# Designing a minibinder against a DUF7793 protein

The target is a DUF7793 domain-containing protein from Oceanospirillales, and the sequence may be just one domain of it.

Target sequence: MAMGDRPVSWLTEDGILCHDLTGYRHLSMDLIRYLSRQHVLLTDGRPARVMVLADDLLTVDFEVQLFASRAWVSKLIASLAVVCHSFVIQHLTSMFISYHAPSYPVRVFTCRQEAEDWSRSVTEPDKR

Its site combines the loop L58 to D61 with the helical residues F62, Q65, F87, V88, H91, L92, S94, M95, S98, Y99 and H100.

The starting binder, 64 residues long: SMTPKEKALKVMEELISQMEKEGTLIEAARNFLSWLEGFSEPFKESPRFKEVLRRAKALLKKLE

Structure prediction before any mutation:
Amino acid sequence: MAMGDRPVSWLTEDGILCHDLTGYRHLSMDLIRYLSRQHVLLTDGRPARVMVLADDLLTVDFEVQLFASRAWVSKLIASLAVVCHSFVIQHLTSMFISYHAPSYPVRVFTCRQEAEDWSRSVTEPDKR
Amino acid sequence: SMTPKEKALKVMEELISQMEKEGTLIEAARNFLSWLEGFSEPFKESPRFKEVLRRAKALLKKLE
């Protein structure tokens, strides 16, 4: 995975933070650090419901799952929806849920609309 | 019910089983092997973990 490439990140009208990882095959520490900086920038450092488009992703580094479960990262994530068709990513996400047990709800979807609907159903992060 | 270690072992067993049955890209198999190395040494002493590791190495050899 090339350093310096940039995935697209944005906020929906409903305040869902989206990361499009099209073209990315690996979720590395460098990539997750970049996504975390985009989170802070786009939300002004506030918690958000997060959706990740991960259809090209093949694997996730072990440290990334540790990073995503850290307290300060967990405070920024109100929910995590992962959109992918890869059984590898589906199983690694199940591992993240069961072994690292993040403080926020995590679900996998194959349909982007369902992921958006689920994300909207999660209680908006308290904060203002 | 199951401990976090037991849940993790079940998930990695299911993953290697599905990779074996359905096939996978060599890059995914390599990364799975690398991912397994991230677990703690006491976790890696489990016979179930060692069997998953053996199967992952065998799968990667087949894909090369």

All structures and binding outcomes here come from computation, not measurement. Every mutation is in the binder, and each variant is built on and compared with the template, the best design so far.

## The patch around target F62 and L92

Q: Binder W35, in helix 2, packs against target F62, L92 and M95. True or false: the W35L variant is predicted to bind less tightly than the template.

A: False; it is predicted to bind more tightly and becomes the template. Leucine keeps target F62 and L92 but loses M95, while binder A28 gains target V88. The smaller side chain may let helix 2 settle differently.

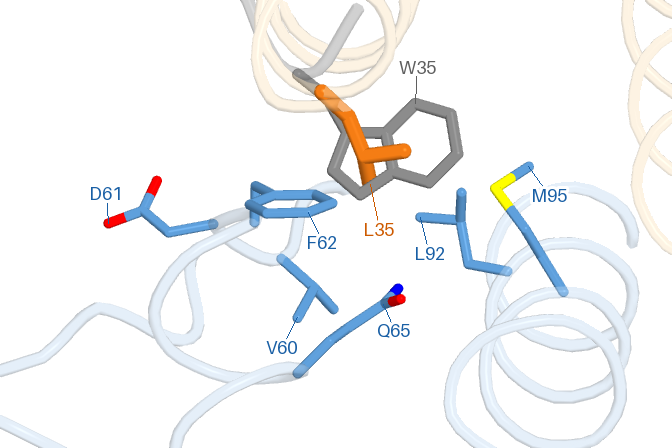
W35L near target F62, L92 and M95, with the old side chain gray, the new one orange and target residues blue. These views use one predicted model apiece and draw its polar contacts as dashes; the discussion ignores those that don't recur across predictions.

Q: In helix 1, binder M12 touches target M95 and binder Q18 touches target F87; binder L35 meets target F62 and L92. If M12I, Q18F and L35D were the only differences, would binding remain the same?

A: No, predicted binding falls sharply, and no reliable bound structure emerges. Burying aspartate among hydrophobic residues is a plausible cause, but the three effects cannot be separated.

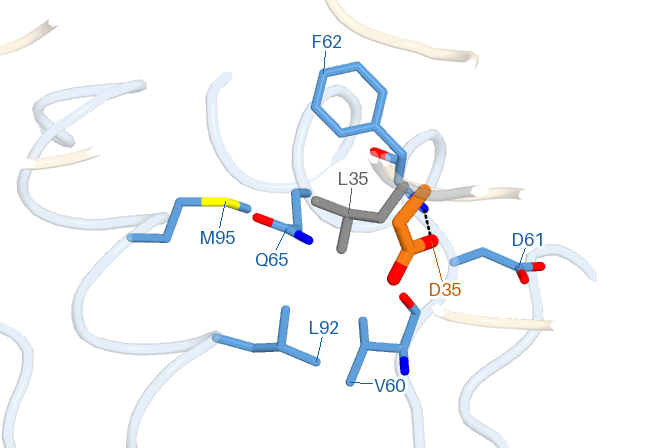
L35D near target F62, L92 and M95.

## Helix 1 along target F87, H91 and S98

Q: Binder Q18 lies against target F87. If the binder carried Q18N, would binding get stronger?

A: No, it is predicted to weaken. Asparagine still touches target F87, but, being one carbon shorter, may cover the ring less well.

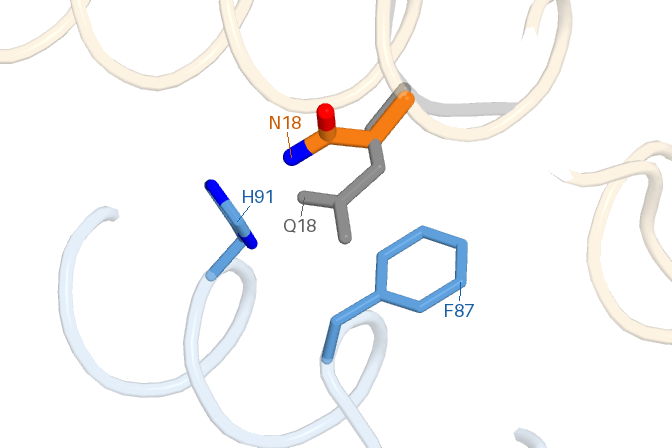
Q18N near target F87 and H91.

Q: Is Q18I, at that same contact with target F87, harmful or helpful?

A: Very harmful, in the prediction. Isoleucine keeps the contact, while binder L15 loses target L92. A stiff, branched side chain may fit poorly here, however hydrophobic it is.

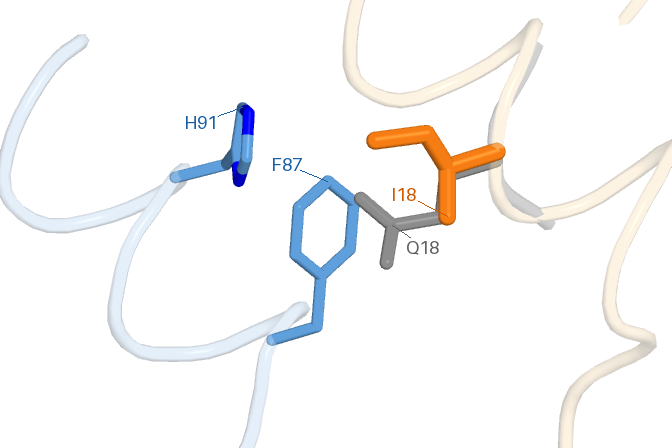
Q18I near target F87 and H91.

Q: Binder E14 only grazes target H91. Is there any binding benefit from E14S?

A: No predicted benefit, and no harm. Serine forms a hydrogen bond to target H91, and binder L15 loses target L92. The bond may merely replace one with water.

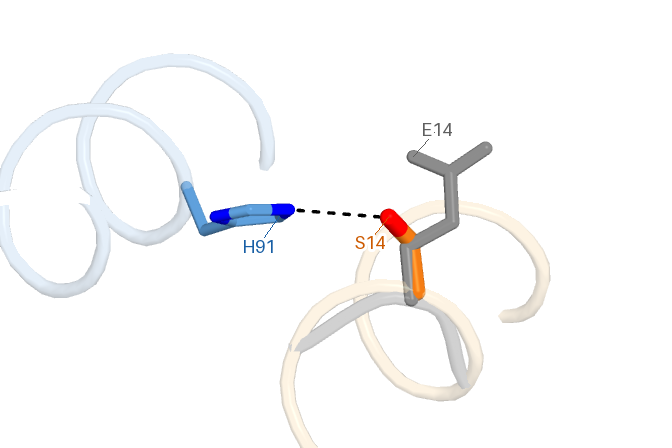
E14S near target H91.

Q: Binder K7 just brushes target S98. True or false: the K7N variant is predicted to bind less tightly.

A: False; predicted binding is roughly equal. Asparagine is just as marginal a contact, and a new backbone hydrogen bond between binder S40 and target Y99 brings no evident gain.

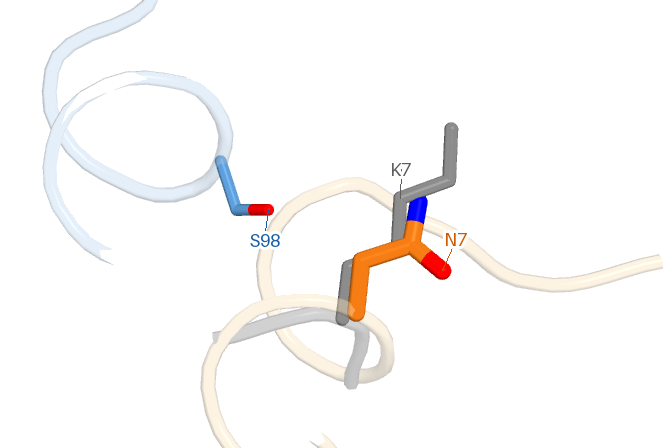
K7N near target S98.

Q: If K7R were the only change at this light contact with target S98, would binding remain the same?

A: Yes, it is expected to stay about the same. Arginine also hardly reaches target S98, suggesting that position 7 contributes little.

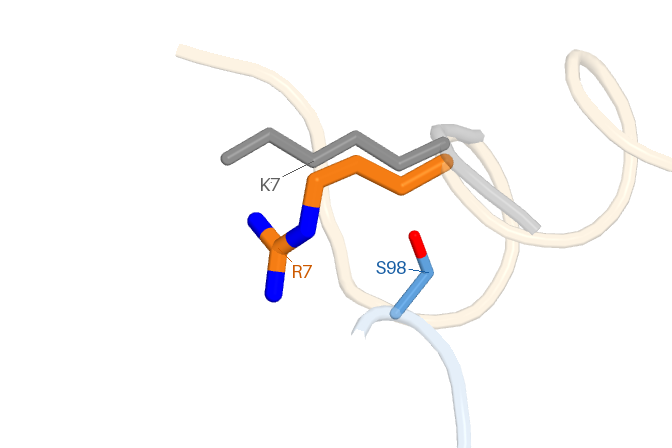
K7R near target S98.

## The ends of the site: target Y99, F87 and L58

Q: Binder F39, in helix 2, packs against target F62, M95 and Y99. Would F39L make binding stronger?

A: No, modelled binding stays about the same. Leucine loses only target M95, and binder P42 gains target Y99. An aromatic ring seems unnecessary here.

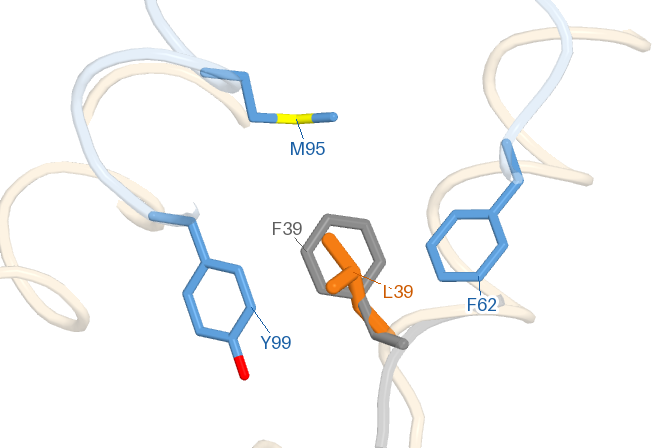
F39L near target F62, M95 and Y99.

Q: Binder Q18 still rests on target F87. Is Q18K harmful or helpful?

A: Neither; it is predicted to be roughly neutral. Lysine keeps target F87, binder F32 gains target M95, and binder L15 loses target L92. Like glutamine, lysine is long and flexible, so it can probably lie along the ring with its polar tip in water.

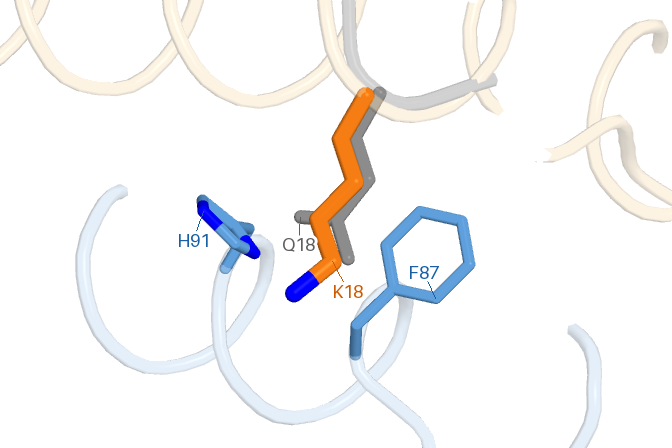
Q18K near target F87 and H91.

Q: Binder Q18 touches target F87, binder L25 in a loop touches target L58, and binder P47 in helix 3 has no lasting target contact. Is there any benefit from Q18R, L25E and P47E together?

A: Yes, a predicted benefit, and the template takes all three. Binder R18 keeps target F87, binder E25 keeps target L58 and adds a salt bridge to target R25, and binder E47 still makes no lasting contact. Binder K5 and P42 gain target Y99, while binder L15 loses target L92. The charge pairing may help, but no single mutation can be credited.

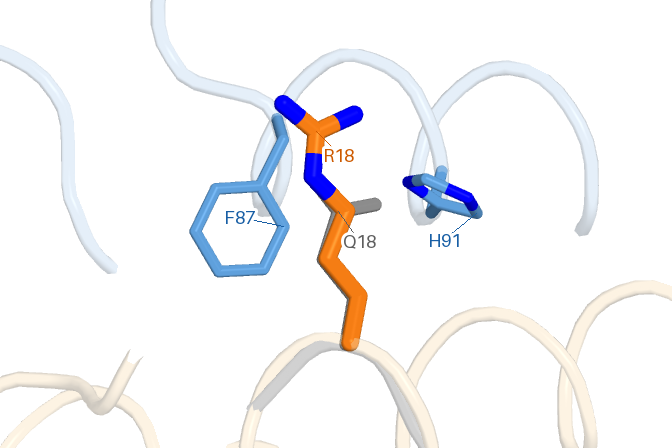
Q18R near target F87 and H91.

Q: Binder M19, in helix 1, packs against target F87 and V88. True or false: the M19I variant is predicted to bind less tightly.

A: True, predicted binding weakens. Isoleucine keeps only target F87. Binder A28 also loses target V88, and binder K5 and P42 lose target Y99, although binder S40 gains a backbone hydrogen bond to it. Methionine's longer reach probably matters.

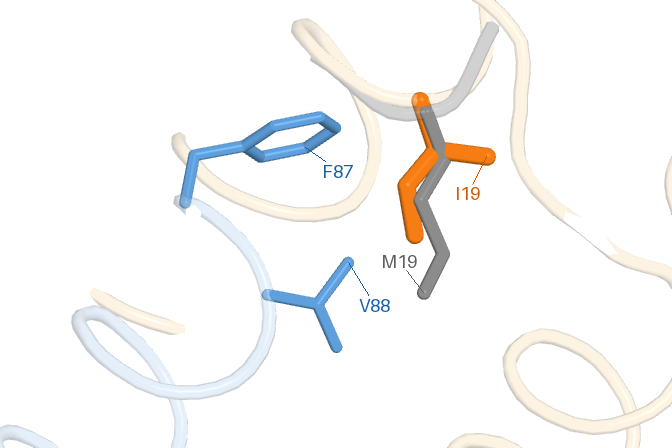
M19I near target F87 and V88.

Q: Binder E25 pairs with target R25 and touches target L58. If E25G were the only difference, would binding remain the same?

A: No, it is predicted to decrease. Glycine loses both contacts and may loosen the loop, so the salt bridge need not explain the whole loss.

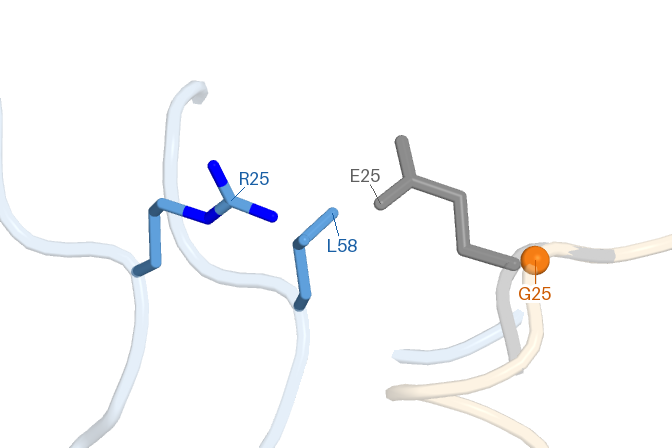
E25G near target R25 and L58.

Q: Binder F39 touches target F62, M95 and Y99. If the binder carried F39A, would binding get stronger?

A: No, computed binding is about the same. Alanine touches only target Y99, adding a backbone hydrogen bond to it. Binder A8, L15 and E27 gain target S98, L92 and L58 respectively, while binder K5 loses target Y99. These shifts may offset the missing ring.

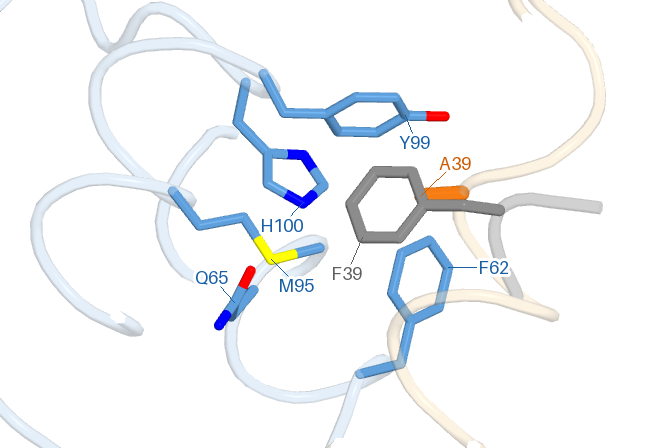
F39A near target F62, M95 and Y99.

## Helices 1 and 2 across the hydrophobic face

Q: Binder L35 sits against target F62 and L92. Is L35P harmful or helpful?

A: It is predicted to be very harmful. Proline touches only target M95, and binder P42 and F43 lose target Y99, though binder E27 gains target L58. Lacking a backbone NH, proline probably distorts helix 2.

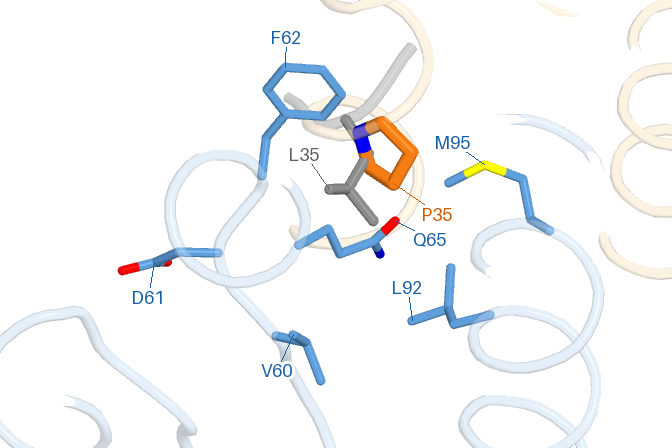
L35P near target F62, L92 and M95.

Q: Is there any benefit from L35W, which restores the original residue where leucine meets target F62 and L92?

A: Yes, binding is predicted to improve, making this the template. Tryptophan now packs against target V60, F62, Q65, L92 and M95 and hydrogen-bonds to the V60 backbone. Binder P4, K7 and A28 gain target Y99, S98 and L58 respectively. Leucine was favored earlier, so the intervening mutations may allow tryptophan a fuller fit than it first had.

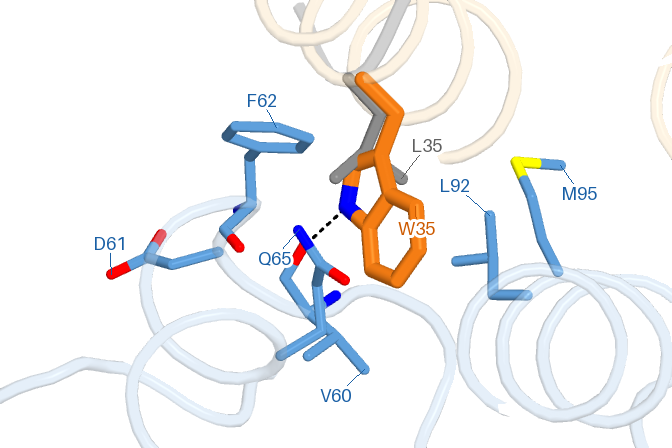
L35W near target V60, F62, Q65, L92 and M95.

Q: Binder M19 touches target F87 and V88, binder W35 spans the patch just described, and binder F39 meets target F62, M95 and Y99. True or false: combining M19L, W35V and F39W weakens predicted binding.

A: True, and by a wide margin. Binder L19 loses target V88, binder V35 only skims target V60, F62 and L92, and binder W39 keeps the old partners. Binder P4 and K5 lose target Y99, and binder A28 loses target V88. Underfilling position 35 is a likely contributor, though it is not tested alone.

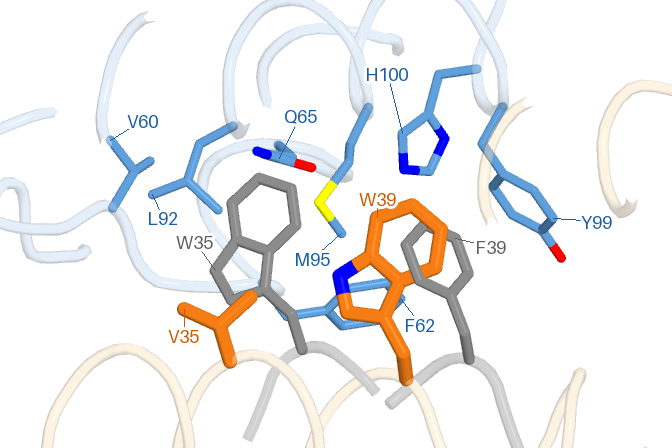
F39W and W35V near target V60, F62, L92, M95 and Y99.

Q: Binder R18 lies on target F87. If R18K were the only difference, would binding remain the same?

A: Yes, the prediction is about level, so R18 stays. Lysine keeps the contact, consistent with either long, flexible side chain serving here.

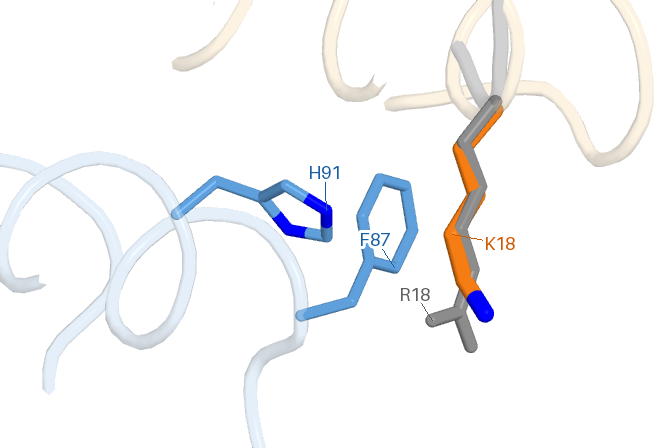
R18K near target F87 and H91.

Q: Binder A28, in helix 2, touches target L58 and V88. Would A28D make binding stronger?

A: No, predicted binding is far weaker, and the complex cannot be modelled reliably. Aspartate probably pushes extra bulk and an unpaired charge into a tight hydrophobic space.

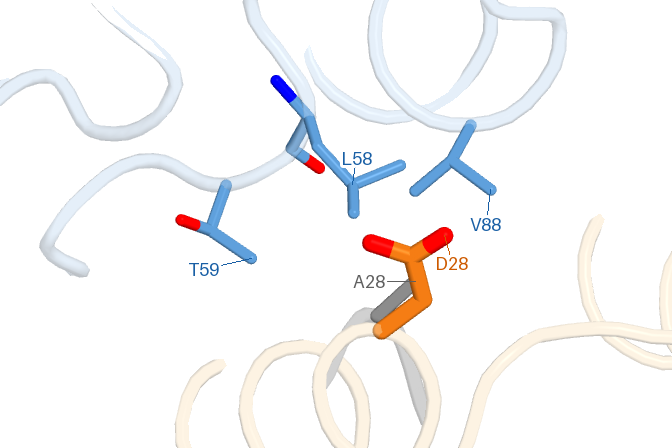
A28D, laid onto the earlier design's pose, near target L58, T59 and V88.

Q: Binder A8, in helix 1, packs against target Y99. Is A8E harmful or helpful?

A: Harmful, as modelled. Glutamate touches target M95 and Y99 and hydrogen-bonds to target S98 and the Y99 backbone, but binder P4, K5 and P42 all lose target Y99. The larger side chain may displace packing worth more than its new bonds.

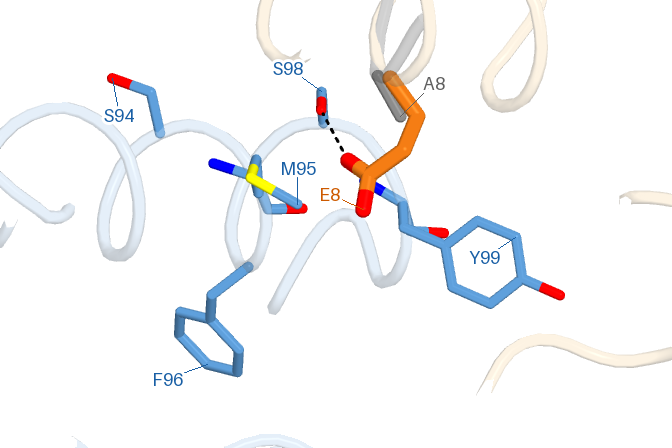
A8E near target M95, S98 and Y99.

## What this target wants

The best design carries Q18R, L25E and P47E, with W35 restored. Its interface is modelled with confidence, and its predicted binding is far better than the starting binder's.

Final sequence: SMTPKEKALKVMEELISRMEKEGTEIEAARNFLSWLEGFSEPFKESERFKEVLRRAKALLKKLE

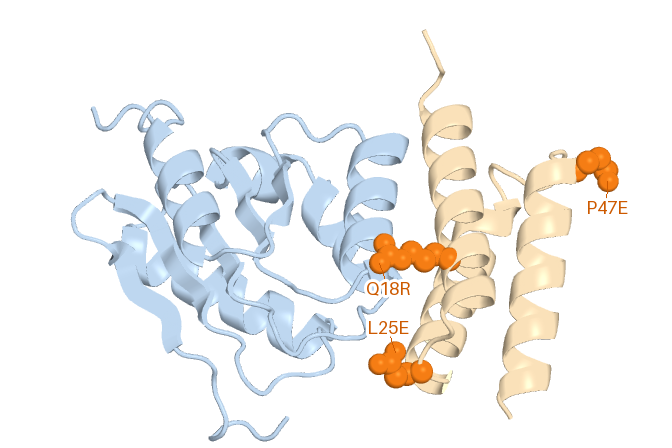
The whole final complex, with the target pale blue, the binder pale orange and side chains that differ from the start as orange spheres.

The predictions favor hydrophobic packing from two binder helices. In helix 1, V11, M12 and L15 line the target's helical face from F87 to M95, and binder M19 reaches target F87 and V88. In helix 2, position 35 wants a large hydrophobic side chain against target F62 and L92: tryptophan in the final setting, although leucine does better in the starting one.

Binder position 18 favors a long, flexible, polar-tipped residue over target F87. Position 25 does better with glutamate than glycine, though the final model retains its packing on target L58 without a clear salt bridge. Alanine suits binder positions 8 and 28, while 7, 14 and 39 tolerate the single mutations tried.

The predictions argue against acidic residues at binder positions 8 and 28, proline at 35, asparagine or isoleucine at 18, and isoleucine at 19. An added hydrogen bond alone is no guarantee of better predicted binding.